# A nanobody against a Sphingomonas DUF6894 protein

Target, a DUF6894 domain-containing protein from Sphingomonas: MPRWYFHLYQAGDLLLDPEGVEIADLAEVRTRAVAWARDIIAADARNGALYLDTRLCVADDRGATVLDIAFADAIAVVPGRDTVA

Starting nanobody: QVQLQESGGGLVQAGGSLRLSCAASGNRIYLAVMGWYRQAPGKERELVASIAYTGSTNYADSVKGRFTISRDNAKNTVYLQMNSLKPEDTAVYYCAAVEWVPGGRANVPESYYQYWGQGTQVTVSS

Structure prediction before any mutation:
């Protein structure tokens, strides 16, 4: 079963996935990557911030990037009606 | 980058309790897998407990039912509550961290832990 590495990038900082995850096909890799991006966004929000310039980059076992999920594309931000400063 | 500082160790009688704390700092440290390891004189370092950002936990068999790992992300602090202490729990206890493990999994090999505290001594007298 193929192994995929889910690395986090933000503002030049890199958090490497040291182990990777075995997943049968790329469609499932994409589904999990979006779900995990949303989990991280939720954790960030619980800690008081959104870091939407973060990317979750999935590499294969040869190091080639096969998916690049921007956090800004993983959720929709719906502004409030009266939030103009 | 990541800095870890343990506290709460000390001398306690068998059957007693201690609570260890690990103050952690680092960018997005709340995503890290946090672990407690211990090393007794003449023995190899061993996992005691670990906790992932999802709240998933992992415990060594020797401490299950007696020790509880928890974390308070508002304070960036991980706790190890140790109850029903035995002389064989005597060791230096280390806080450790892996910055990122996808999937919320707490069970990761010791070799993945990138950052380690200085350790705090726990001594359980009979």

The site combined target helix residues (W36, D39, I40, A43, D44, N47), strand residues (F6, L8, Q10, D13, L15) and loops (L16 to E19, Y51, T54). The binder's CDR1 met the helix around D44, while CDR3 lay against the strands and the loop around D17. Both chains are numbered sequentially, without antibody numbering.

Nothing was measured experimentally; all structures and binding effects are computational predictions. Each step changed the template, the best design so far, and only improvements were carried forward.

## CDR1 and CDR3 across the strands and helix

In step 1, incorporating N27Y+G103S was predicted to boost affinity. Binder N27 had only grazed target Q10 and D13, whereas the longer tyrosine hydrogen-bonded to Q10 and lay against D13 and L15. Binder S103 settled against target W36, which glycine had hardly reached. Either change could have helped, and both entered the template.

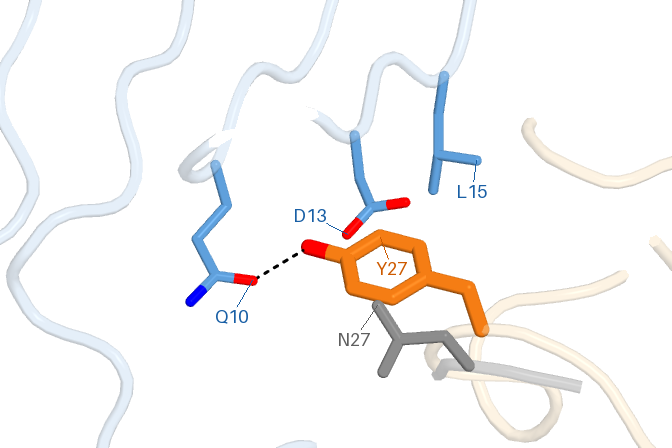
N27Y beside target Q10, D13 and L15, with the old side chain gray, the new one orange and target residues blue. These views use one predicted model apiece and draw its polar contacts as dashes; only those that persist from model to model count as bonds in the text.

In step 2, the W100A+S103G variant looked, in the model, like a far worse binder than the template. Binder W100 had hydrogen-bonded to the backbone of target F6 and rested on L15, D17 and I40, and S103 had touched W36. No reliable binding position emerged. Losing the large indole was the likelier cause, since alanine cannot fill its space.

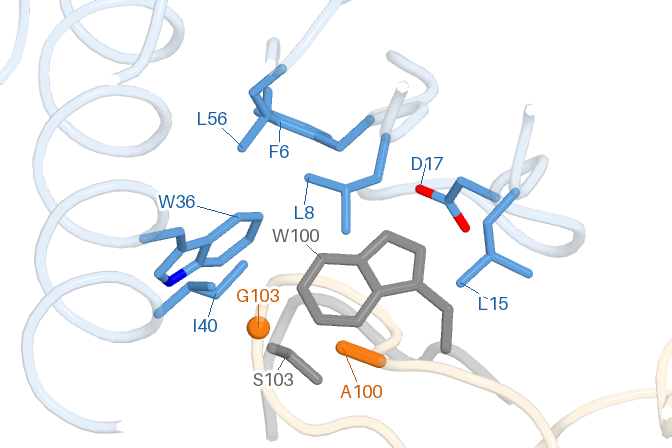
W100A+S103G with target F6, L15, D17, W36 and I40.

With Y27L+Y30F, in step 3, the complex was expected to be much less stable. Leucine 27 kept no consistent hold on the target. Binder Y30 had hydrogen-bonded to target D44 and contacted A43, D44 and N47, but phenylalanine retained only A43. Both changes removed a hydroxyl, suggesting that these partly polar surfaces needed more than hydrophobic bulk.

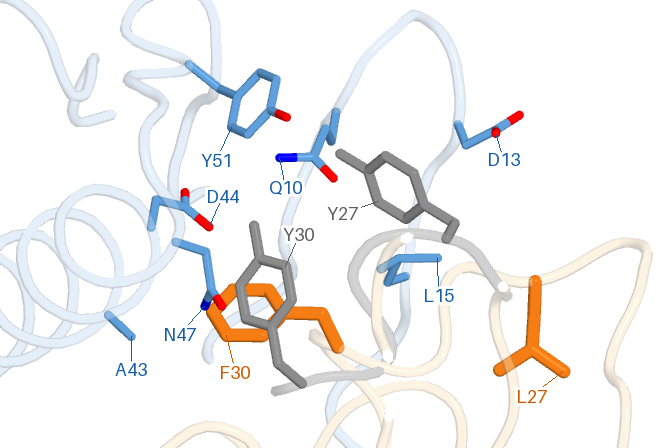
Y27L+Y30F with target Q10, D13, L15, A43, D44 and N47.

Modelling Y53N+W100V in step 4 suggested far poorer binding. Binder Y53, in CDR2, had leaned on target D39, and the variant could not be placed with confidence. Valine, like alanine, lacked the reach and hydrogen-bond donor of W100, although the loss of the ring at 53 may also have mattered.

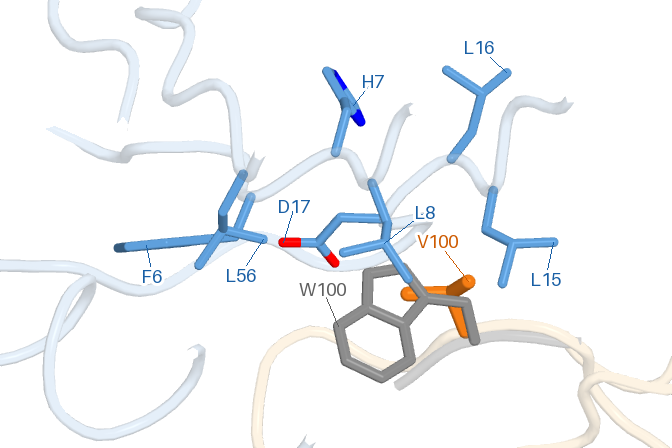
W100V laid onto the template's pose, near target F6, L8, L15 and D17.

In step 5, R28Q+Y112Q was predicted to reduce affinity sharply. Binder R28 had formed a salt bridge with target D44, a hydrogen bond to target T54 and packing with Y51, while binder Y112 had covered P18 and E19. The binding position became uncertain. Neutral glutamine can replace neither a positive charge nor a broad nonpolar face, so both changes were suspect.

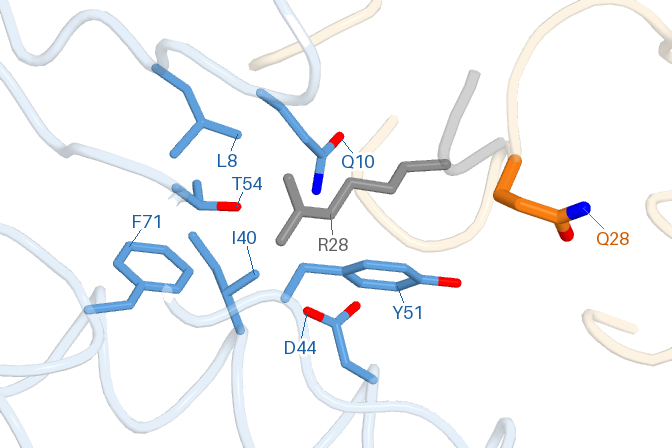
R28Q near target D44, Y51 and T54.

The W100Y+P102G variant of step 6 looked like a better binder in the prediction. Tyrosine kept the hydrogen bond to the target F6 backbone and added packing on L8 and L16. Binder P102 had rested on target F6, D17 and W36; glycine instead made a backbone hydrogen bond to D17, plausibly using the amide hydrogen that proline lacks. The pair joined the template, their separate contributions unknown.

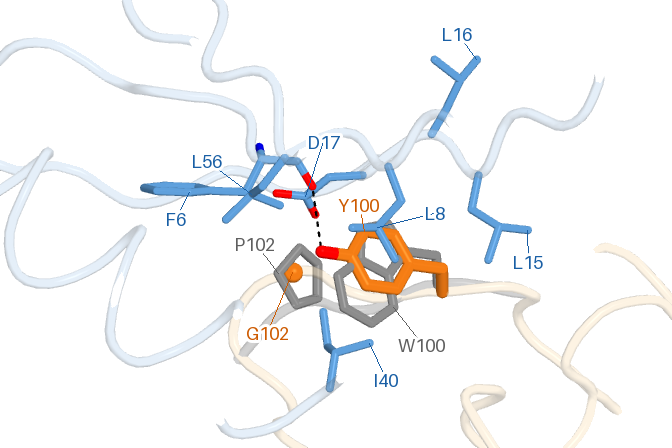
W100Y+P102G with target F6, L8, L15, L16 and D17.

Given Y27N+S103G in step 7, the modelled complex was less stable. Restoring these starting residues removed the contacts of binder 27 with target Q10, D13 and L15, and left 103 just brushing W36. The pair from step 1 thus still seemed useful alongside the altered CDR3.

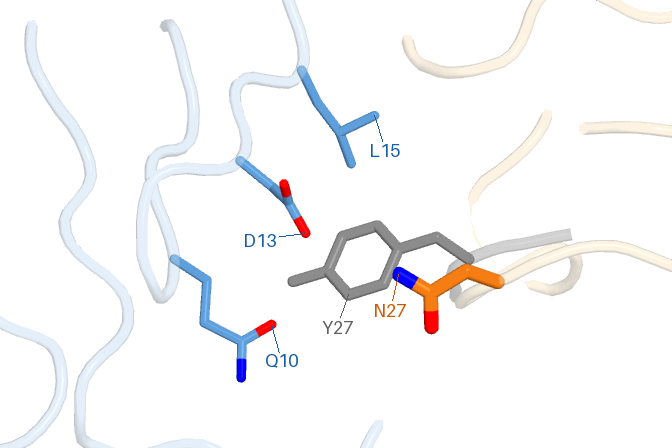
Y27N beside target Q10, D13 and L15.

## The helix face and the E19 loop

Calculations on Y53I+V101K, step 8, pointed to much poorer binding. Binder Y53 had by then spread over target D39, I40 and A43, and V101 had packed against E19. Lysine might seem a natural partner for that glutamate, yet no dependable complex formed. Replacing a flat ring with branched isoleucine could equally have been responsible.

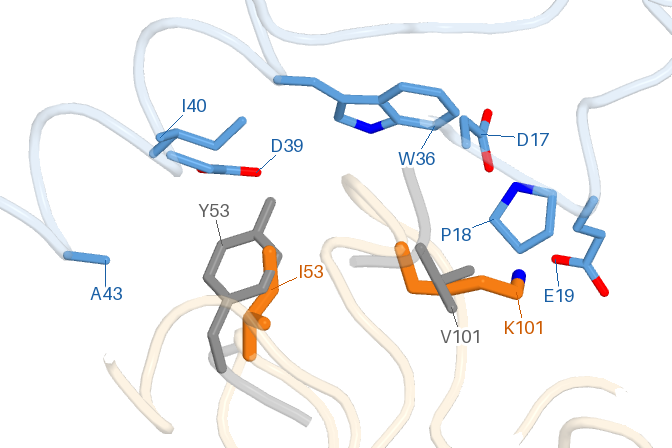
Y53I+V101K laid onto the template's pose, near target E19, D39, I40 and A43.

In step 9, incorporating L31V+Y100K was expected to reduce affinity greatly. Binder L31 had touched target I40, and Y100 had lain among L8, L15, L16, D17 and I40. The model gave no trustworthy arrangement. Lysine would put a charge in largely nonpolar surroundings, and valine may have been too short to reach I40.

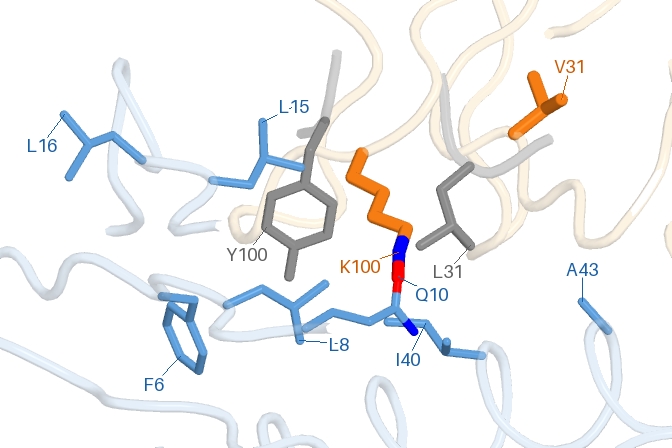
L31V+Y100K with target F6, L8, L15, L16 and I40.

Step 10's V101G+R105I variant appeared a far worse binder by computation. Binder V101 and R105 had both packed on target E19, with R105 also forming a salt bridge. Their replacements only skimmed that loop. Distant binder Y27 also left target D13 and L15, suggesting a shift of the whole interface.

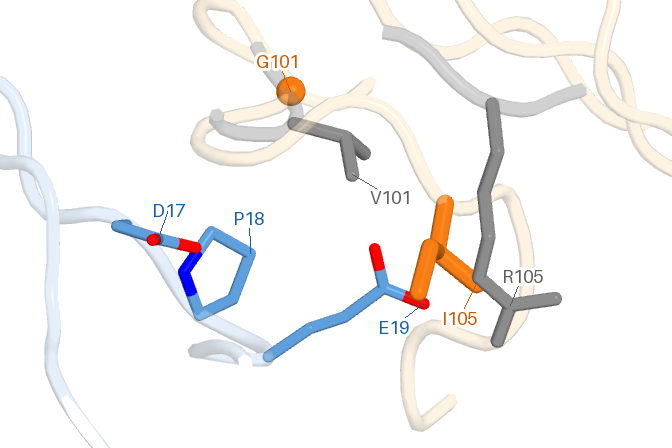
V101G+R105I beside target D17, P18 and E19.

With R28K+Y112W in step 11, the predicted complex was far less stable, and its geometry was unresolved. Lysine kept the charge of binder R28 but not the guanidinium group suited to engaging target D44 and T54 together. Tryptophan may have been too bulky for the place binder Y112 had occupied on P18 and E19.

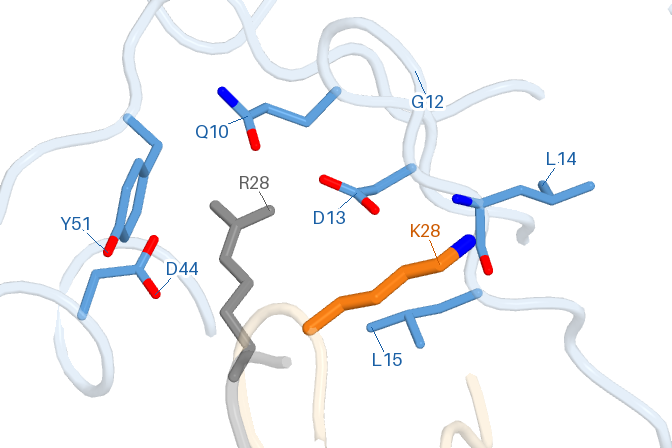
R28K laid onto the template's pose, near target Q10, L15, D44 and Y51.

Modelling Y53F+Y112L in step 12 suggested better binding. Without its hydroxyl, the binder's ring at 53 exchanged target D39 and I40 for W36, while keeping A43. Binder T54 and Y100 also gained contact with W36, Y100 adding a hydrogen bond, so closer packing around that tryptophan may explain the gain. Leucine 112 preserved the contacts with target P18 and E19. Both changes were carried forward.

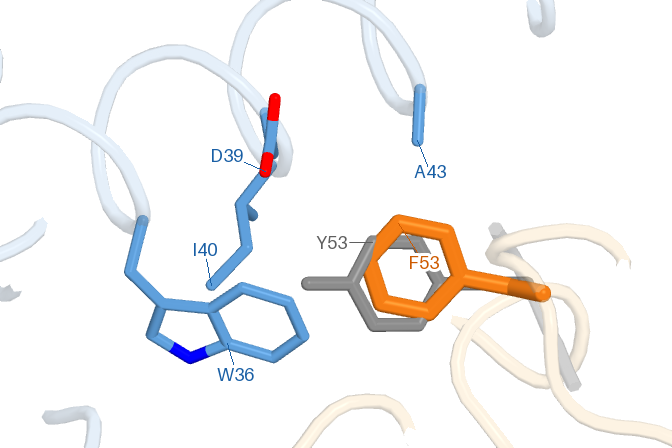
Y53F with target W36, D39, I40 and A43.

## The CDR1 edge and the surroundings of W36

In step 13, Y27F+Y30M was predicted to weaken binding greatly. Phenylalanine kept the ring at binder 27 but lost its steady contacts with target Q10, D13 and L15. Methionine 30 held A43 but let go of D44 and N47. As in step 3, the tyrosine hydroxyls seemed important, though they were again removed together.

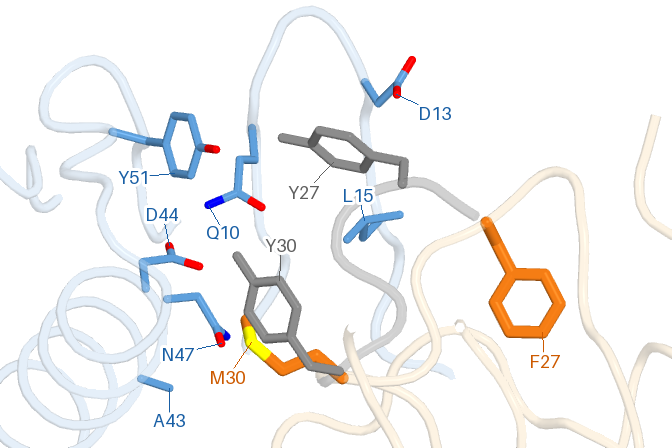
Y27F+Y30M with target Q10, D13, L15, A43, D44 and N47.

The G102F+P109V variant of step 14 looked computationally like a worse binder. Phenylalanine retained the backbone hydrogen bond to target D17 and added packing on F6, V21, R32 and W36. Binder 109 lost only a glancing contact with E19, and binder T54 left W36. The contacts did not readily explain the decline; altered CDR3 shape was one possibility.

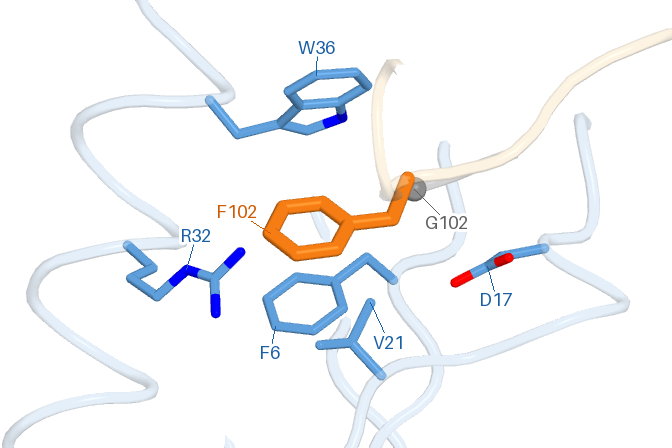
G102F with target F6, D17, V21, R32 and W36.

Once the binder acquired Y27F+Y100G in step 15, the complex was expected to be much less stable. No credible placement remained. Glycine removed the side chain that had joined target F6, L8, L15, L16, D17 and W36, probably leaving a cavity, while phenylalanine could not supply the hydrogen bond to Q10.

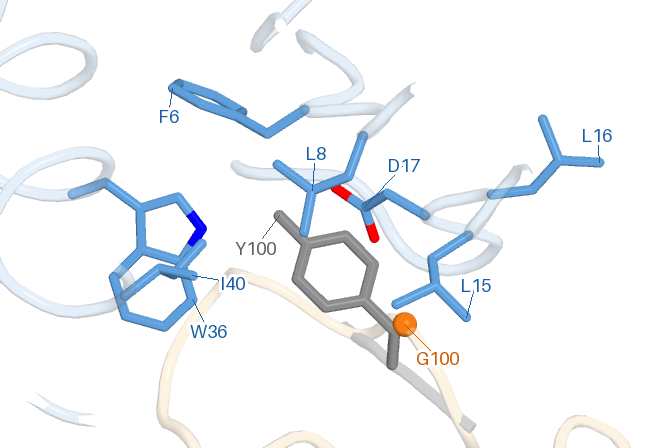
Y100G laid onto the template's pose, among target F6, L8, L15, L16, D17 and W36.

Calculations on Y27G+R28K in step 16 indicated poorer binding. Glycine 27 had no lasting target contact. Lysine 28 stayed on target L15 but turned to hydrogen-bond with Q10, giving up arginine's links to target D44, Y51 and T54. Positive charge alone evidently did not preserve the salt bridge.

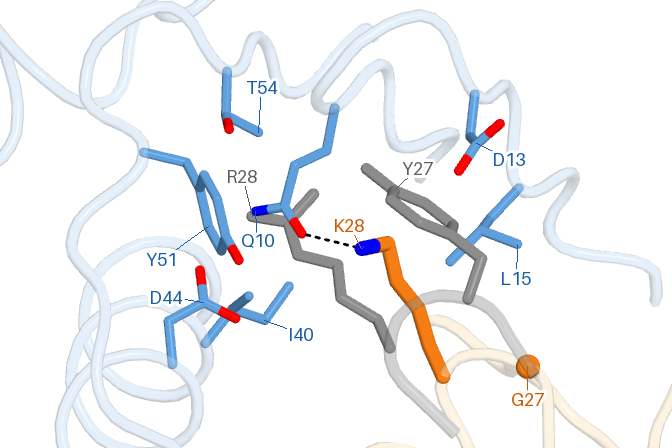
Y27G+R28K with target Q10, L15, D44, Y51 and T54.

In step 17, incorporating L31E+L112A was predicted to cut affinity severely, and the binder could not be reliably positioned. Glutamate 31 replaced a nonpolar contact on target I40 with a negative charge near D44. Alanine 112 was probably too small to cover P18 and E19 as leucine and tyrosine had.

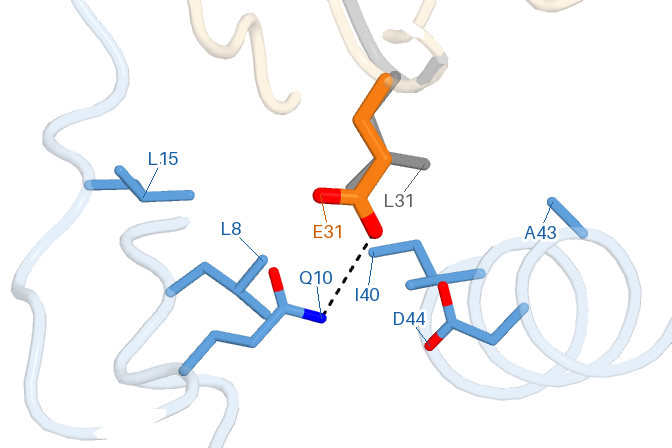
L31E near target I40, A43 and D44.

The E99K+G104P variant of step 18 looked like a far worse binder in the model. Binder E99 had rested on target L15, which lysine did not hold, while proline 104 packed on W36 more than glycine had. Binder Y27 lost its hydrogen bond to Q10, and R28 its salt bridge to D44. Charge reversal or a stiffened loop may have disturbed CDR1 indirectly.

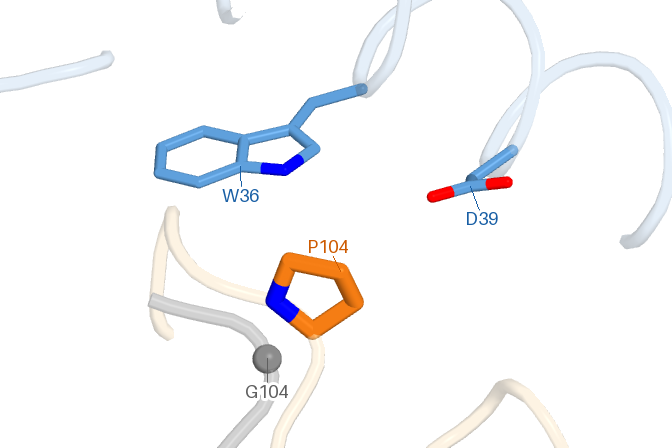
G104P beside target W36 and D39.

## The whole interface

The best design was the template from step 12, carrying N27Y+Y53F+W100Y+P102G+G103S+Y112L. It was predicted to bind far better than the start, with a confidently modelled interface.

Final nanobody: QVQLQESGGGLVQAGGSLRLSCAASGYRIYLAVMGWYRQAPGKERELVASIAFTGSTNYADSVKGRFTISRDNAKNTVYLQMNSLKPEDTAVYYCAAVEYVGSGRANVPESLYQYWGQGTQVTVSS

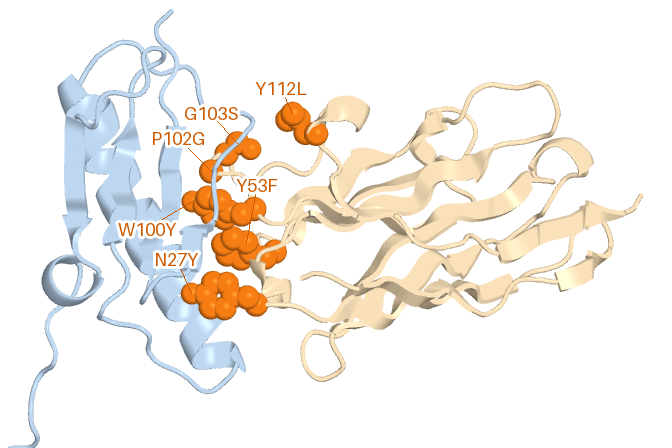
The final complex, with the target pale blue, the binder pale orange and side chains that differ from the start as orange spheres.

Because changes came in pairs, preferences at single positions remained inferences. The predictions favored an aromatic hydrogen-bond donor at binder 100, with tyrosine reaching the target F6 backbone and W36 amid L8, L15 and L16. In CDR1 they favored tyrosine 27 for target Q10, arginine 28 and tyrosine 30 for D44, and leucine 31 for I40.

Elsewhere they favored phenylalanine 53 against target W36 and A43, glycine 102 with its backbone bonded to D17, serine 103 (hydrogen-bonded to E19 in the final model), and valine 101 and leucine 112 on the P18 loop. They disfavored variants with small or charged residues at 100, missing CDR1 hydroxyls, replacements for arginine 28, no ring at 53, or new charges at 31, 99 or 101.